Changing a nanobody against a Pseudobutyrivibrio YhcH/YjgK/YiaL family protein

The starting design is a 116-residue nanobody that rests all three CDR loops and some framework against its target, a YhcH/YjgK/YiaL family protein from Pseudobutyrivibrio.

Starting design: QVQLQESGGGLVQAGGSLRLSCVASGRISSDAKMVWFRQAPGKERKFVAAIWLGRLSYAESVKGRFTISRDNAKNTVHLQMNSLKPEDTAVYYCHSVDRELSARYWGKGTQVTVSS

Target: MKTINDIDARIERVSKMLLAGEYEDVPSGILADGTPYRISEYETKDAKDCIIESHRNHIDVQFVISGSEWINLYAGSGLTSVGEYNAEADAEFWQDGIIESRTIMRPGSIMVIKENVPHMGCVQIDGPEKVKKLVCKIEA

The predicted pose of the binder on its target:
């Protein structure tokens, strides 16, 4: 059974678990449904020092535990590649893009970023701020 | 918090060789992508070579002549440039993309000039 409905249902299920606090506070772990996640901590910085990346085969469910940051989403055109796509990491990087939208993520915020959407996190709002963020990777 | 410092540039005759180094001050993860770019006067900055997760890649114009390598113990990336041509004249920039730190960094560049 092929599974766009399965992916959407998994995204919804993961999101509910995150909002309910149903995860361990560890650097990497697995949700009750088997979805892997990582928790990272970092300081926000000026956008010029932040990374634009995209994933071809995974969807991000990003959940802010503490702190706040901008997340920028980019147009799929007008970006300059920083080298080649790496299939092992399922990642490629970009520079010099046109922001299509940006959103402040605050504690409790969830953002779902579909495959192939270039995005930048870690962007400071009012100077450097410590952010703790959980990211689930869901196979697309 | 991380600074990249390039060295090894200079003036060299066509057909000669240079070895560029890029030293990172501060913590860079072993899986950070390390990239060399170059920029000729009046031109766009162009990709030259990269090393990431055990894979090497090169711009077509430098394949077979340039070799990128990485020494994690010394926190250093090198670009060995052989069979240099006047068209290789540019400022060469070291660049890192470090997903663990959610950060990218640029060095200030080193001038390479190839005379005929």
């Amino acid at each position: 059974m092929k599974t766009i409905n399965d992916i959407d249902a998994r995204i919804e299920r993961v999101s509910k678990m995150l909002l309910a606090g149903e995860y361990e506070d560890v650097p990497s772990g697995i949700l009750a449904d088997g979805t892997p996640y990582r928790i990272s901590e970092y300081e926000t910085k000026d956008a010029k020092d932040c990374i634009i990346e995209s994933h071809r085969n995974h969807i991000d469910v990003q959940f802010v535990i503490s702190g706040s940051e901008w997340i920028n989403l980019y147009a799929g055109s007008g970006l300059t590649s920083v080298g080649e796509y790496n299939a092992e990491a399922d990642a490629e990087f970009w520079q010099d893009g046109i922001i299509e939208s940006r959103t402040i993520m605050r504690p409790g915020s969830i953002m779902v970023i579909k495959e192939n959407v270039p995005h930048m996190g870690c962007v400071q709002i009012d100077g450097p701020e410590k952010v703790k963020k959980l990211v689930c990777k869901i196979e697309a | 918090q991380v600074q990249l410092q390039e060295s090894g540039g200079g003036l060299v005759q066509a057909g000669g060789s240079l070895r560029l180094s890029c030293v990172a001050s501060g913590r860079i993860s072993s899986d950070a992508k390390m990239v060399w770019f170059r920029q000729a006067p009046g031109k766009e900055r162009k990709f030259v070579a990269a090393i990431w997760l055990g894979r090497l890649s090169y711009a077509e114009s430098v394949k077979g002549r340039f070799t990128i390598s990485r020494d994690n113990a010394k926190n250093t990336v090198h670009l060995q440039m052989n069979s240099l041509k006047p068209e290789d004249t540019a400022v060469y920039y070291c660049h890192s993309v470090d997903r663990e730190l959610s950060a990218r960094y640029w060095g200030k560049g080193t001038q390479v000039t190839v005379s005929s």

Numbering is sequential along each chain. The binder's CDR2 lies along target residues 84 to 93, its framework covers target Val82 and Gly83, and CDR3 reaches target residues 45 to 53. All structures and outcomes here are computed, with nothing measured at the bench. Each round alters the template, the best design so far.

Round 1. Problem: Binder Val97 touches target Ile51 and Phe93, Ser102 meets target Lys45 and Cys122, and Ala103 also meets that lysine. How would you describe the impact of p.Val97Ala, p.Ser102Met and p.Ala103Leu? Solution: Strongly negative, by prediction. No reliable pose emerges, so contacts cannot explain the loss.

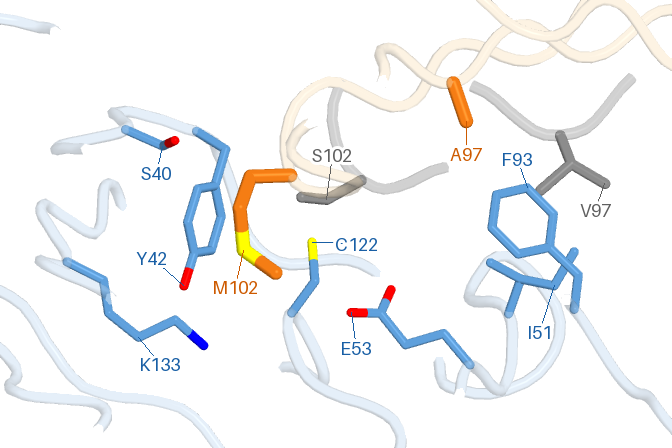
The p.Ser102Met and p.Val97Ala changes (old side chains gray, new orange) with target Tyr42, Ile51, Phe93 and Cys122 (blue). Each close-up shows one of several predicted models, with close polar atoms joined by dashes; only those that persist from model to model count as bonds in the text.

Round 2. Problem: Binder Val97 rests against target Ile51 and Phe93. Would p.Val97Ile be a gain or a loss? Solution: A predicted gain, and this becomes the template. Isoleucine keeps both contacts and reaches target Val82, its extra carbon probably filling out a hydrophobic patch.

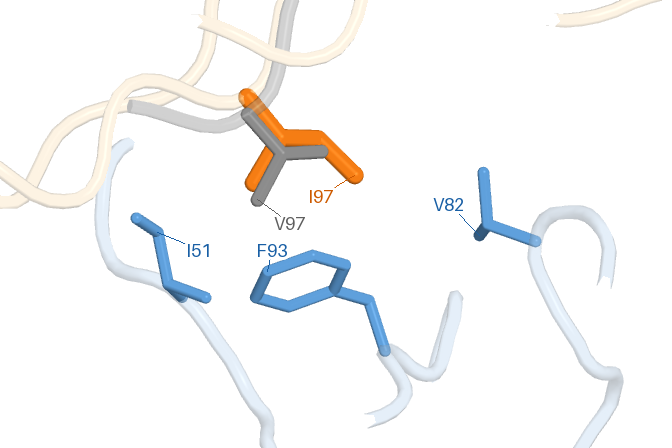
The p.Val97Ile change with target Ile51, Val82 and Phe93.

Round 3. Problem: Binder Trp52 covers target Asn86, Ala89, Ala91 and Phe93, Arg55 grazes target Asn86, and Ala103 meets target Lys45. Do p.Trp52Leu, p.Arg55Ser and p.Ala103Tyr make the binder stick better? Solution: No, predicted binding is far worse. The binder finds no convincing position, possibly for want of the broad tryptophan ring, though no change is isolated.

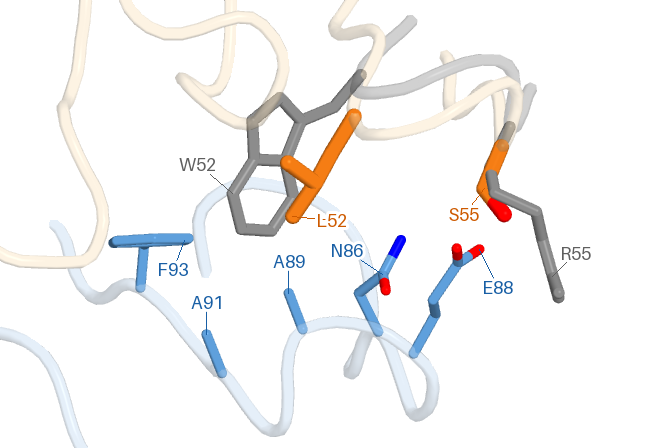
The p.Trp52Leu and p.Arg55Ser changes with target Asn86, Ala89 and Phe93.

Round 4. Problem: Binder Trp52 spans target Asn86, Ala89, Ala91 and Phe93. Does p.Trp52Asp give better affinity than the template has? Solution: No, much poorer predicted affinity. The pose is uncertain, but a small, charged side chain presumably suits this largely nonpolar surface badly.

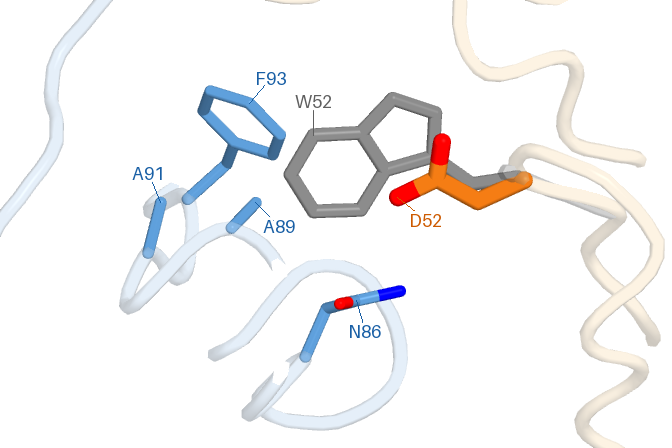
The p.Trp52Asp change, overlaid, with target Asn86, Ala89, Ala91 and Phe93.

Round 5. Problem: Binder Arg104, in CDR3, lies against target Asp49 and Cys50 and hydrogen-bonds to the target backbone at Asp49, Trp94 and Gln95. What impact does p.Arg104Tyr have? Solution: A strongly negative one, as modelled. The binder shifts, and tyrosine only brushes target Lys45 and Glu53. It probably cannot replace arginine's several hydrogen-bond donors.

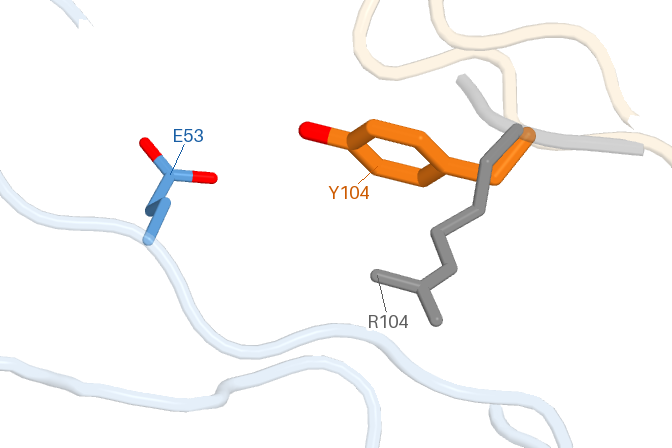
The p.Arg104Tyr change, overlaid, with target Glu53.

Round 6. Problem: Binder Leu53 skims target Asn86 and Ala89, Asp98 grazes target Ile51, and Ala103 meets target Lys45. Would p.Leu53Ile, p.Asp98Glu and p.Ala103Leu be a gain or a loss? Solution: A large predicted loss. No dependable pose results. As in rounds 1 and 3, bulk at binder position 103 may contribute, but it is not tested alone.

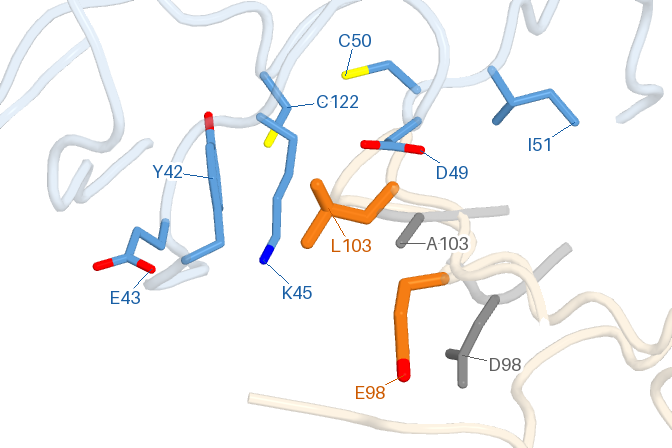
The p.Ala103Leu and p.Asp98Glu changes with target Lys45 and Ile51.

Round 7. Problem: Binder Leu53 skims target Asn86 and Ala89, Ser102 meets target Lys45 and Cys122, and Arg104 holds the target backbone. Do p.Leu53Arg, p.Ser102Gly and p.Arg104Gly improve binding? Solution: No, computed binding is far worse. Binder Arg53 forms a salt bridge with target Glu88, but the pose moves and binder Ile97 leaves target Val82. Losing Arg104 is a likely cause, given round 5.

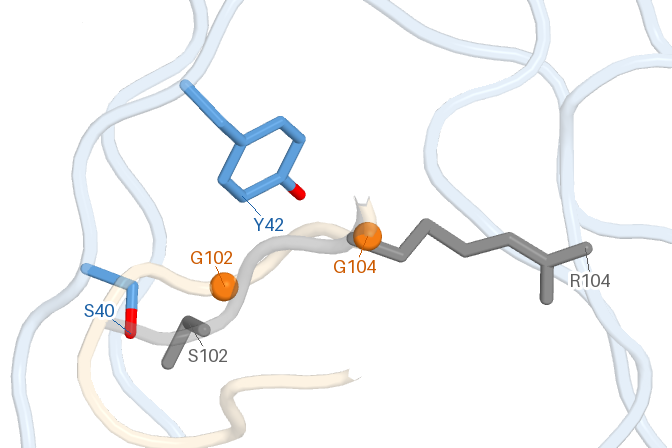
The p.Arg104Gly and p.Ser102Gly changes, overlaid, with target Ser40 and Tyr42.

Round 8. Problem: Binder Arg55 grazes target Asn86, while binder Arg99 forms a salt bridge with target Glu53 and touches target Phe93. Do p.Arg55Thr and p.Arg99His give better affinity? Solution: No, expected affinity is much poorer. Threonine hydrogen-bonds to target Asn86, and histidine keeps both partners but trades the salt bridge for a hydrogen bond. The missing charge may matter, though the two changes cannot be separated.

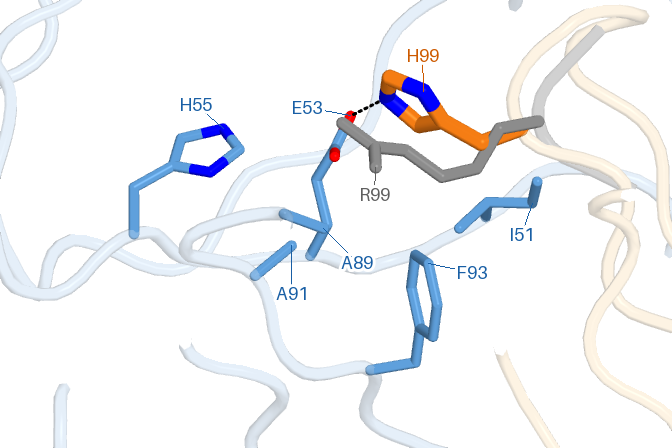
The p.Arg99His change with target Glu53, His55 and Phe93.

Round 9. Problem: Binder Arg104 bonds to the target backbone at Asp49, Trp94 and Gln95. How would you describe the impact of p.Arg104Asn? Solution: Strongly negative, by prediction. Asparagine bonds to target Lys45 in a displaced pose. Although polar, it seems unable to reproduce arginine's reach and bonding pattern.

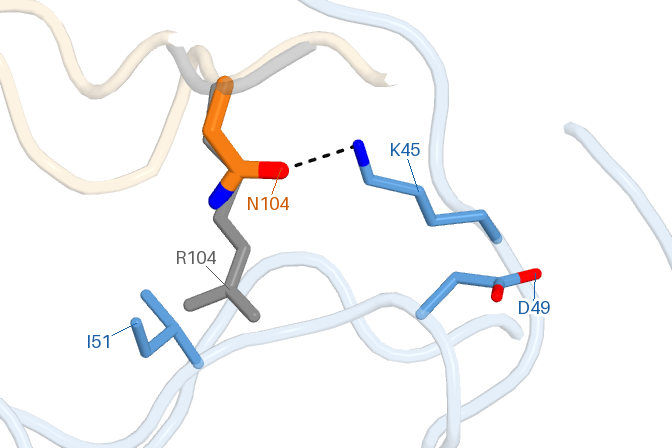
The p.Arg104Asn change, overlaid, with target Lys45, Asp49 and Ile51.

Round 10. Problem: Binder Ser57 touches target Glu84, and binder Ser102 meets target Cys122 and bonds through its backbone to target Lys45. Would p.Ser57Thr with p.Ser102Gly be a gain or a loss? Solution: A predicted loss. Threonine adds contact with target Gly83, but glycine only skims its neighbours, and binder Arg104 releases target Trp94 and Gln95. A more flexible CDR3 is one possible explanation.

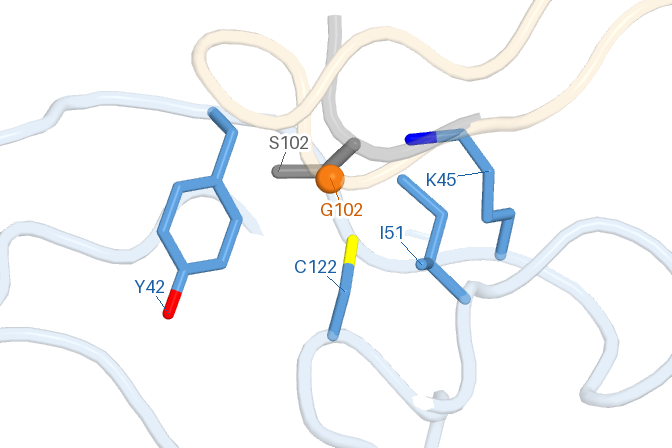
The p.Ser102Gly change with target Tyr42, Lys45, Ile51 and Cys122.

Round 11. Problem: Binder Leu53 skims target Asn86 and Ala89, Asp98 grazes target Ile51, and Arg104 holds the target backbone. Do p.Leu53Tyr, p.Asp98Gly and p.Arg104Lys make the binder stick better? Solution: No, modelled binding is far worse. Tyrosine meets target Asn86 and Glu88, glycine has no lasting contact, and lysine pairs with target Glu53 in a shifted pose. Charge alone may not replace arginine, though the other changes cloud that reading.

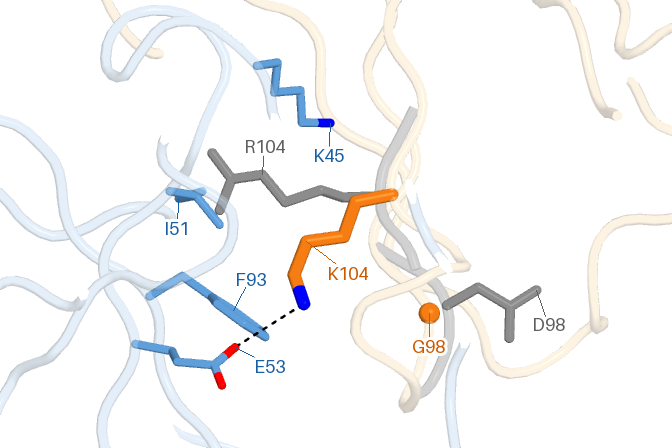
The p.Arg104Lys and p.Asp98Gly changes, overlaid, with target Ile51 and Glu53.

Round 12. Problem: Binder Ile97 sits against target Ile51, Val82 and Phe93, and binder Arg99 pairs with target Glu53. Do p.Ile97Gly and p.Arg99Lys give better affinity? Solution: No, much poorer predicted affinity. There is no trustworthy pose. Glycine plausibly leaves the hydrophobic patch unfilled, but lysine may also contribute.

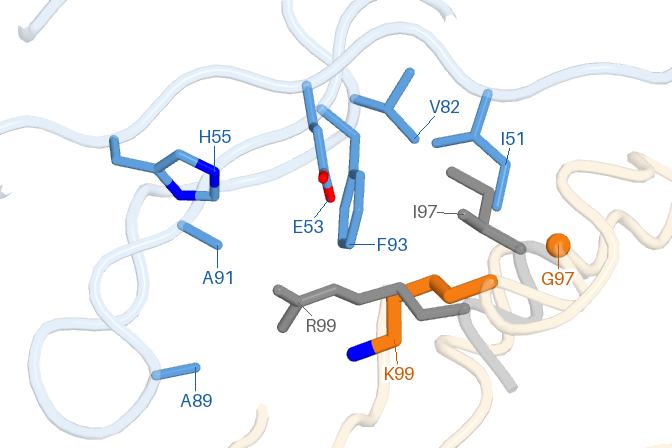
The p.Arg99Lys and p.Ile97Gly changes, overlaid, with target Ile51, Glu53, Val82 and Phe93.

Round 13. Problem: Binder Ser57 touches target Glu84, and binder Ser102 meets target Lys45 and Cys122. What impact do p.Ser57Asp and p.Ser102Lys have? Solution: A positive one, by prediction, and both enter the template. Aspartate touches target Gly83 and hydrogen-bonds to the backbone of target Glu84, despite their like charges. Lysine lies against target Tyr42 and Cys122. Either the new bond or the longer side chain's packing could explain the gain.

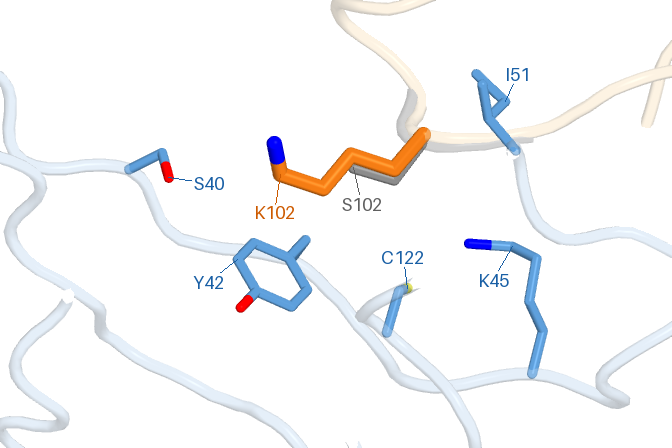
The p.Ser102Lys change with target Tyr42, Lys45 and Cys122.

Round 14. Problem: Binder Trp52 covers target Asn86, Ala89, Ala91 and Phe93. Would p.Trp52Ile be a gain or a loss? Solution: A large computed loss. Isoleucine scarcely reaches target Asn86 and misses the rest, suggesting that this surface needs breadth as well as hydrophobicity.

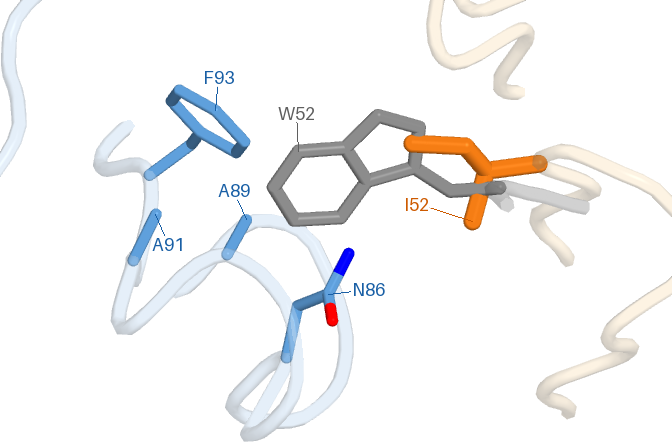
The p.Trp52Ile change with target Asn86, Ala89, Ala91 and Phe93.

Round 15. Problem: In CDR1, binder Asp31 has no lasting contact, while binder Lys33 bonds to the backbone of target Val82 and touches target Phe93. Binder Arg55 grazes target Asn86. Do p.Asp31Thr, p.Lys33Ala and p.Arg55Gln improve binding? Solution: Yes, predicted binding improves, and all three are kept. Threonine stays free and alanine only brushes target Phe93, but glutamine bonds to the backbone of target Tyr85 and rests on target Asn86. The backbone of binder Trp52 also bonds to that asparagine. A closer CDR2 fit may be responsible, though no change is isolated.

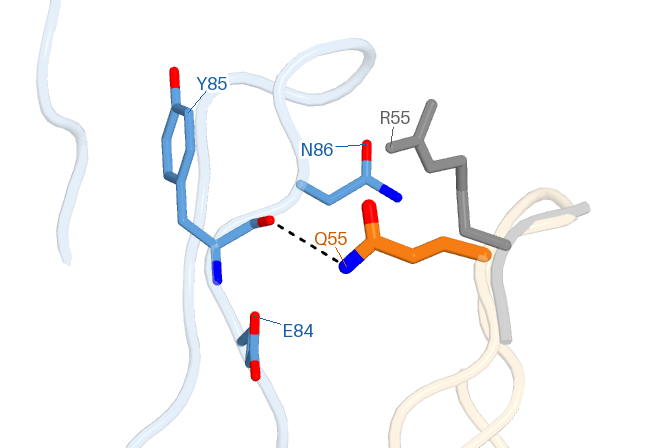
The p.Arg55Gln change with target Glu84, Tyr85 and Asn86.

The best design comes from round 15 and carries p.Asp31Thr, p.Lys33Ala, p.Arg55Gln, p.Ser57Asp, p.Val97Ile and p.Ser102Lys. Its interface is confidently modelled, and its predicted binding is far better than the starting design's.

Final design: QVQLQESGGGLVQAGGSLRLSCVASGRISSTAAMVWFRQAPGKERKFVAAIWLGQLDYAESVKGRFTISRDNAKNTVHLQMNSLKPEDTAVYYCHSIDRELKARYWGKGTQVTVSS

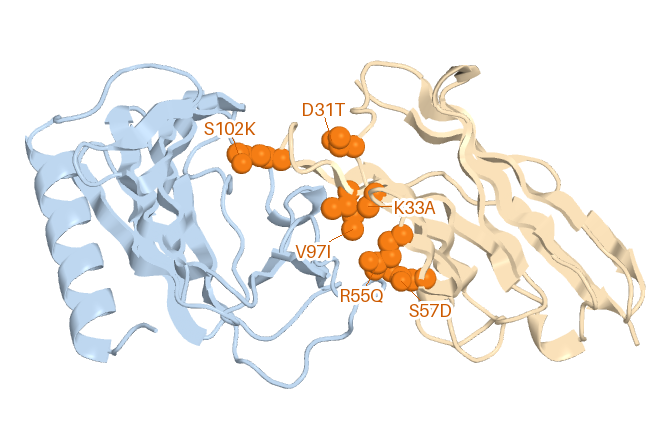
The final complex, with the target pale blue, the binder pale orange and side chains that differ from the start as orange spheres.

Against this target, the predictions favor nonpolar cover for target Val82 and Phe93. The binder supplies it with a broad tryptophan at 52 and isoleucine at 97, alongside Val35, Phe37 and Phe47. They also favor binder Arg104 for hydrogen bonds to the target backbone and, less certainly, binder Arg99 opposite target Glu53. Binder Gln55 and Asp57 add bonds to the target backbone, and binder Lys102 adds packing, though each is supported only in combination.

The predictions argue most clearly against shrinking binder Trp52 or replacing binder Arg104. On the weaker evidence of combined changes, they also discourage small residues at binder position 97, glycine at 102 and bulk at 103.